# Shaping a helical minibinder against an Imm40 immunity protein

How do you grip a surface where tyrosine rings sit among charged and polar groups? A binder must cover the rings while giving nearby polar atoms partners in place of water. That is the problem posed by this site on an Imm40 family immunity protein from Bacteroidota. All structures and binding effects here are computed, not measured.

Target: MNDVIWSYSIDKILGSGLSLESLGIKNWALSRQKVLQVLEQFRELQVPILGGDVYRLVNGALRSNYDNWYCDELPNEFLSDFVIRSIDKAKQYIESYNIKKGDDIFFTLVPKV

Starting binder: MTIEEIIEELEDEMKDARYDLKQALKELEAGGDEEAFEEVEAKYFYYRRLRNEYWAYKALAAQ

The 63-residue binder faces the site with two helices. Each design mutates the baseline, the best binder so far.

## L21M/R51E

Problem: Were the binder to carry L21M/R51E, how would it fare?

Solution: Likely far worse, with no reliable bound structure. Binder L21, on helix 1, only grazes the target, but R51, on helix 2, forms a salt bridge with target D53. Glutamate would plausibly repel that aspartate, though the mutations are not tested separately.

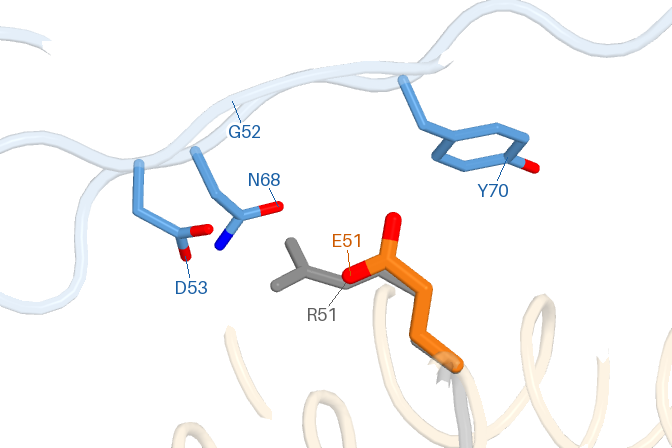
R51E overlaid on the baseline pose near target D53, with the old side chain gray, the new orange and target residues blue. These views use one predicted model apiece and draw its polar contacts as dashes; the discussion ignores those that don't recur across predictions.

## F37E/V40A

Problem: Does the F37E/V40A variant still hold the target as well?

Solution: Yes, and far better in the prediction, so it becomes the baseline. Both helix 2 positions keep touching target Y66, and binder E37 adds a hydrogen bond to it. A polar partner and a smaller neighbor may together suit this tyrosine.

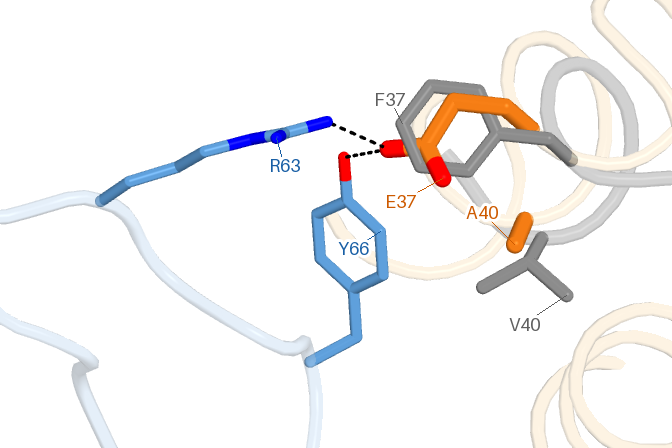
F37E/V40A beside target R63 and Y66.

## R18K/Y44Q

Problem: Does R18K/Y44Q improve binding?

Solution: No, predicted binding is far worse, and the binder's placement is uncertain. In the baseline, R18 on helix 1 hydrogen-bonds to target N68 and rests against target Y70. Y44 on helix 2 hydrogen-bonds to target D53 while covering target S64 and Y66. Glutamine probably cannot replace both ring and hydroxyl.

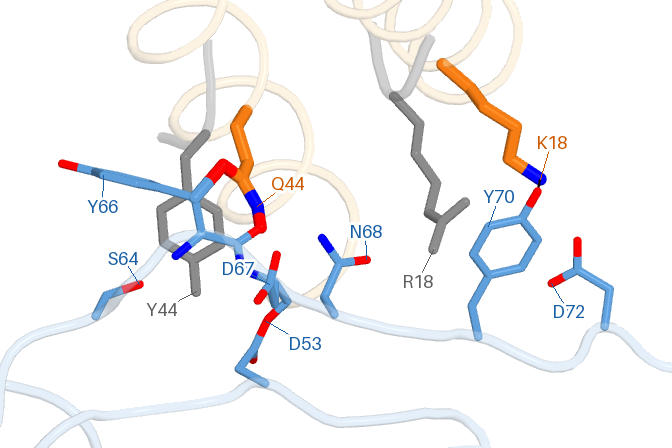
R18K/Y44Q near target D53, Y66, N68 and Y70.

## A40K/Y44M

Problem: Would A40K/Y44M be a step backward?

Solution: Yes, a large predicted one, without a convincing complex. Both original residues lie against target Y66. Lysine may crowd that ring, and methionine cannot donate the hydrogen bond to target D53.

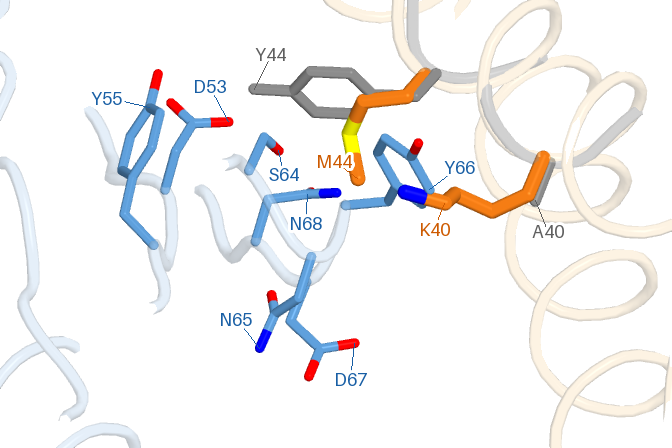
A40K/Y44M overlaid on the baseline pose near target D53 and Y66.

## R18I/Y44Q

Problem: How would a binder carrying R18I/Y44Q fare?

Solution: Likely far worse than the baseline, with no dependable binding mode. Isoleucine's side chain cannot hydrogen-bond to target N68, and glutamine offers target Y66 no ring. Either loss could matter.

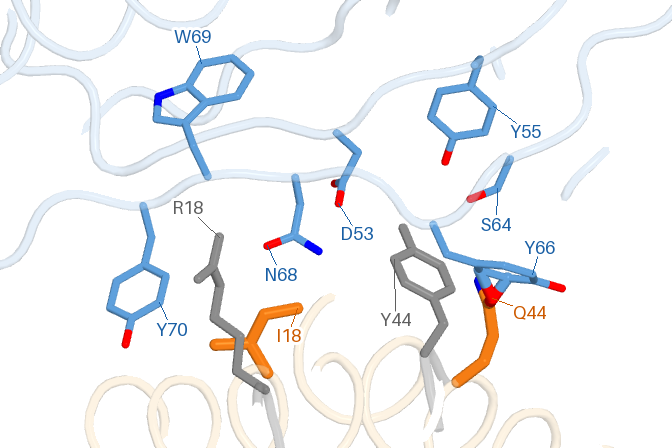
R18I/Y44Q among target D53, Y66, N68 and Y70.

## R18H/L25W/E37K/A40M

Problem: Does R18H/L25W/E37K/A40M hold on as well as the baseline?

Solution: No, its modelled hold is far weaker. Binder H18 still reaches target N68 and Y70, and binder W25 and M40 touch target Y66. However, the hydrogen bond to the backbone of target N68 disappears, and binder K37 lets go of target Y66. These losses, or the added bulk, may outweigh the packing.

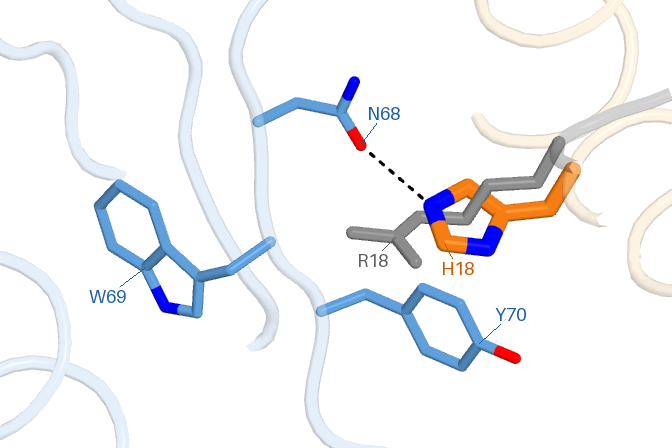
R18H beside target N68, W69 and Y70.

## E11K/E29W

Problem: Does E11K/E29W strengthen binding?

Solution: No, predicted binding stays about the same, and the baseline stands. On helix 1, K11 turns a like-charge encounter with target D72 into a salt bridge, while W29 trades a salt bridge with target K100 for contact with target D67. The effects may cancel, or both may be small.

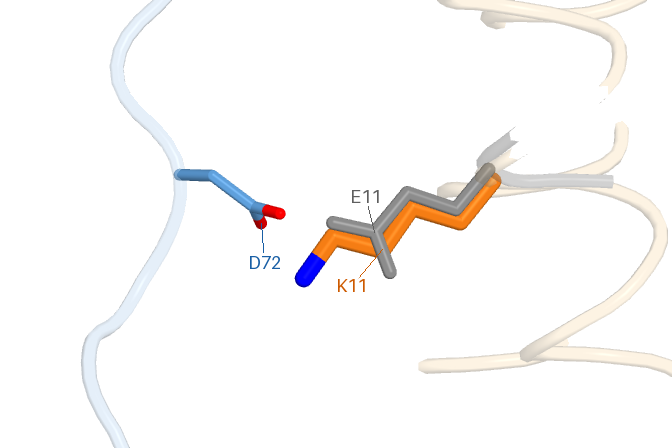
E11K beside target D72.

## E11K/Y44Q

Problem: Would E11K/Y44Q set the binder back?

Solution: Yes, computed binding worsens sharply, and no clear pose emerges. Since E11K is tolerated alongside E29W, suspicion falls on losing binder Y44 and its contacts with target D53, S64 and Y66.

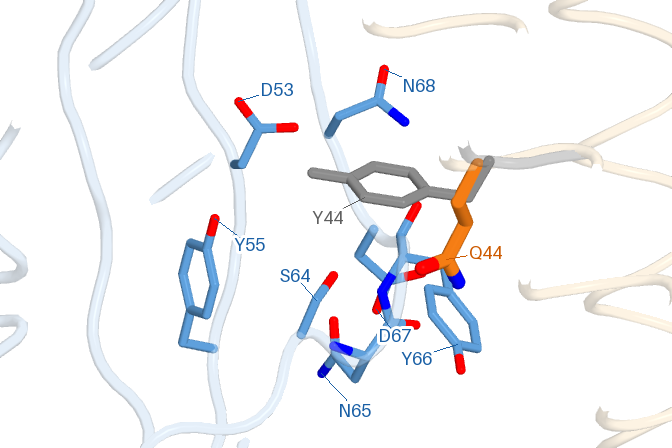
Y44Q overlaid on the baseline pose near target D53, S64 and Y66.

## E29F/E37Q/Y44M/A62E

Problem: Were the binder to carry E29F/E37Q/Y44M/A62E, how would it compare?

Solution: Likely far worse, with its position unresolved. Binder A62 has no lasting contact to lose, and Q37 could still hydrogen-bond. Removing the partners of target K100 and D53, binder E29 and Y44, seems more costly, especially the tyrosine.

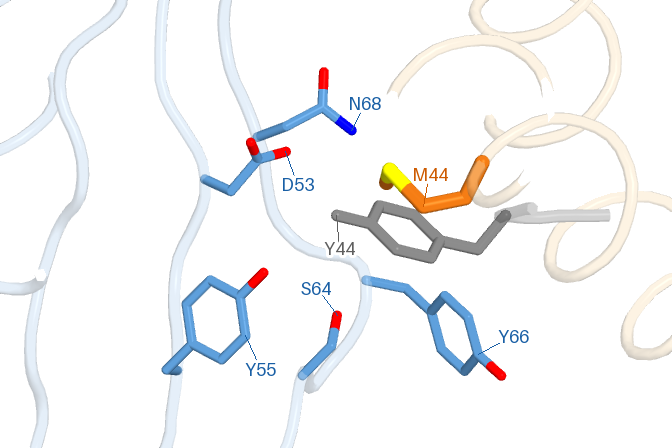
Y44M near target D53, S64 and Y66.

## E37L/Y44D/R48K/Y54H

Problem: Does E37L/Y44D/R48K/Y54H preserve the binder's hold?

Solution: No, the predicted hold is far weaker, and the binder shifts. Helix 2 positions 37, 44 and 54 lose their hydrogen bonds to target Y66, D53 and D72, respectively, and position 48 leaves target I25. Binder D44 may also be unwelcome near the acidic target D53.

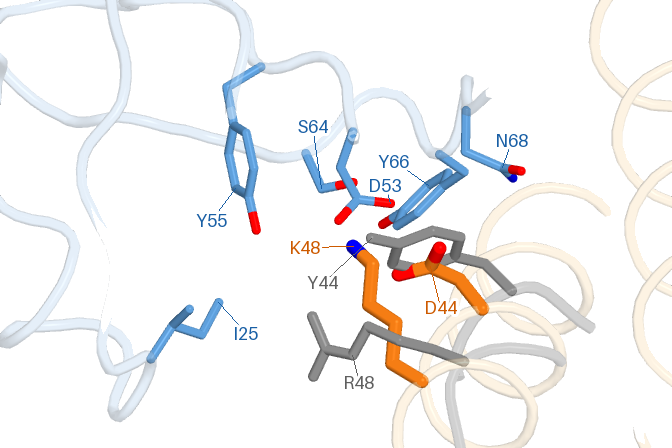
Y44D/R48K near target I25, D53 and Y66.

## E37R/A40Y

Problem: Does E37R/A40Y make the binder bind better?

Solution: No, it is expected to bind far worse, and no trustworthy complex appears. Binder E37 and A40 both contact target Y66. Their larger replacements may crowd it, and arginine could repel nearby target R63.

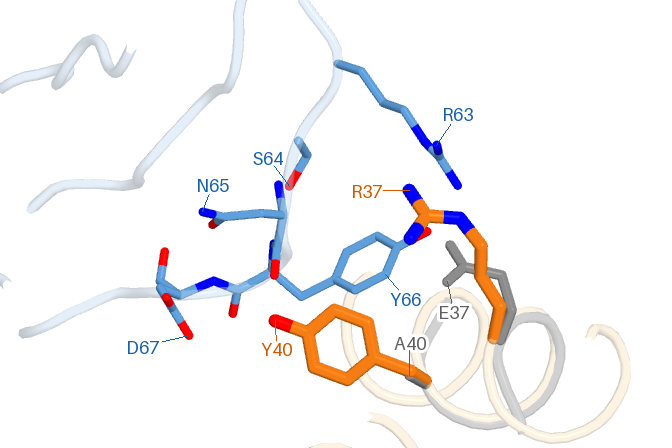
E37R/A40Y overlaid on the baseline pose near target R63 and Y66.

## E9Q/R18K/Y44E/R48W

Problem: Would E9Q/R18K/Y44E/R48W lose ground?

Solution: Yes, predicted binding falls steeply, leaving the pose in doubt. Binder E9 makes no stable contact, but R18, Y44 and R48 all do. An acid near target D53 is a plausible cause, as is a rigid tryptophan where flexible arginine meets target I25.

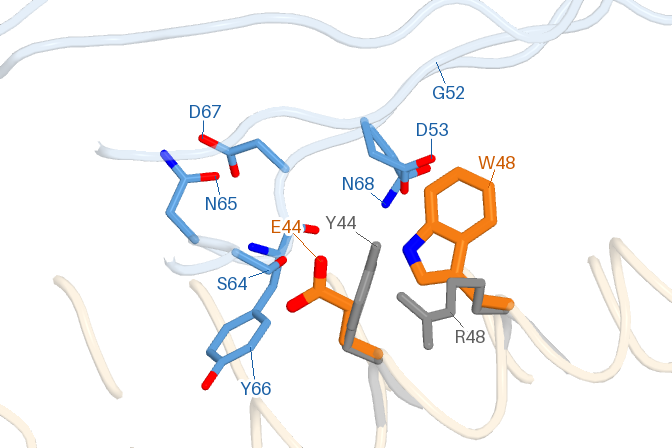
Y44E/R48W overlaid on the baseline pose near target D53 and Y66.

## L21K/Y44L/Y47A/R51Q

Problem: How would L21K/Y44L/Y47A/R51Q fare against the baseline?

Solution: Likely far worse, without a credible docked arrangement. Binder L21 and Y47 only brush the target, whereas Y44 and R51 both engage target D53. Taking away that aspartate's hydrogen bond and salt bridge together is probably costly.

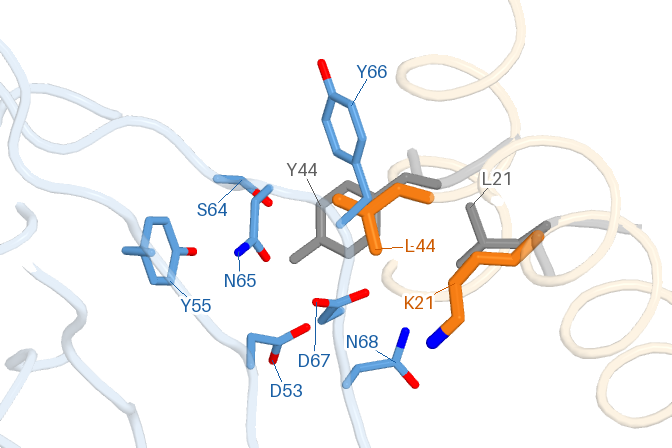
L21K/Y44L overlaid on the baseline pose near target D53, Y66 and N68.

## A40Y/K43L

Problem: Does the A40Y/K43L variant hold on as well as before?

Solution: No, far less well in the model. Binder Y40 gains a hydrogen bond to the backbone of target Y66, but the binder moves, separating its R18 from target N68 and its L25 from target Y66. Binder position 43 has no persistent contact either way, so bulk at 40 is the likelier cause.

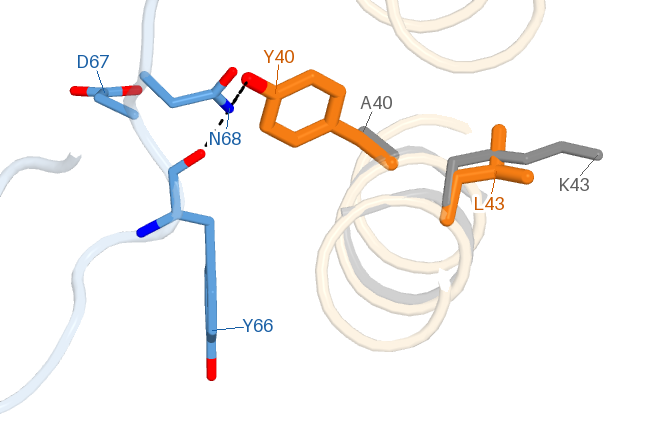
A40Y/K43L near target Y66, D67 and N68, with the old binder overlaid on the new pose.

## L25A/E29H/E37Q/E41D

Problem: Does L25A/E29H/E37Q/E41D tighten binding?

Solution: No, computed binding is about level, so the baseline stays. Binder A25 still touches target Y66, binder Q37 and D41 hydrogen-bond to it, and Q37 also reaches target R63. Losing binder E29's salt bridge to target K100 may offset the gains.

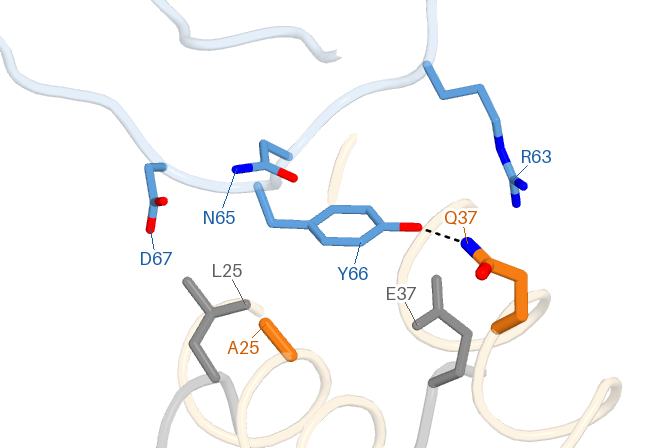
L25A/E37Q near target R63 and Y66.

## R18K/E29D/E37Q/Y44M

Problem: Would R18K/E29D/E37Q/Y44M be a step backward?

Solution: Yes, predicted binding is much worse, with no settled pose. The first three mutations are fairly conservative. Methionine, however, removes the hydroxyl facing target D53 and the ring against target Y66, making Y44M the leading suspect.

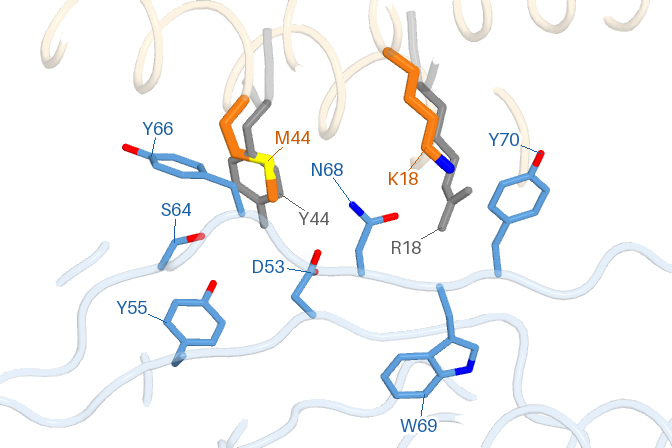
R18K/Y44M near target D53, Y66, N68 and Y70.

## R18K/L25V/E41D/Y54R

Problem: Were the binder to carry R18K/L25V/E41D/Y54R, how would it fare?

Solution: Likely better, and it becomes the baseline. Binder D41 forms a salt bridge with target R63 and a hydrogen bond with target Y66, which binder V25 still touches. Binder R54 replaces a hydrogen bond to target D72 with a salt bridge.

There are costs: binder K18 has no lasting contact, binder E37 loses its hydrogen bond to target Y66, and binder K58 its bridge to target D72. The new charge pairs may outweigh these, though no single mutation can be credited.

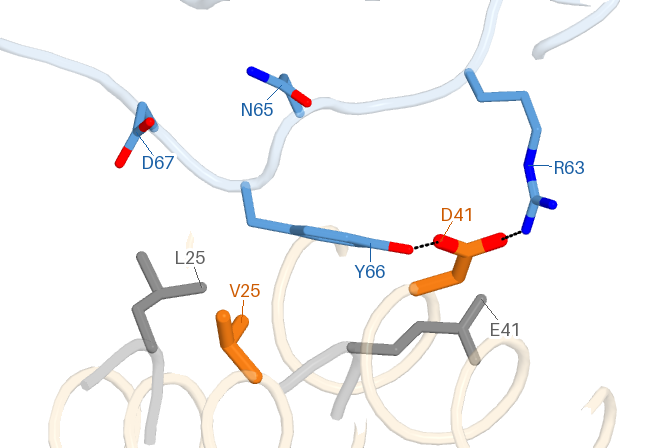
L25V/E41D near target R63 and Y66.

## What this target wants

The best design combines F37E/V40A with R18K/L25V/E41D/Y54R and is predicted to bind far better than the start.

Final binder: MTIEEIIEELEDEMKDAKYDLKQAVKELEAGGDEEAEEEADAKYFYYRRLRNERWAYKALAAQ

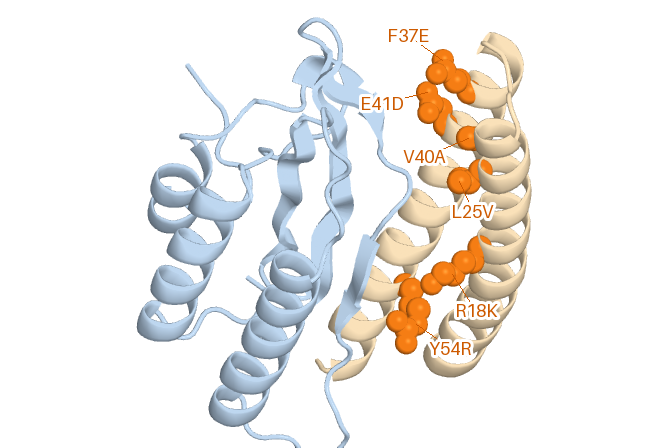
The final complex, with the target pale blue, the binder pale orange and side chains that differ from the start as orange spheres.

The predictions favor tyrosine at binder position 44 and arginine at 51, both engaging target D53. Every design replacing either fares far worse, although always with other mutations present.

They also favor surrounding target Y66 with aliphatic side chains at binder positions 21, 25 and 28 and a small alanine at 40. Acids at binder 37 and 41 complement target R63, and arginine at 54 complements target D72. Binder W55, never varied, covers target L50, G51, Y70 and V110.

The changes to avoid, by these predictions, are removing binder Y44 or R51, adding bulk at 40, and placing a positive charge at 37.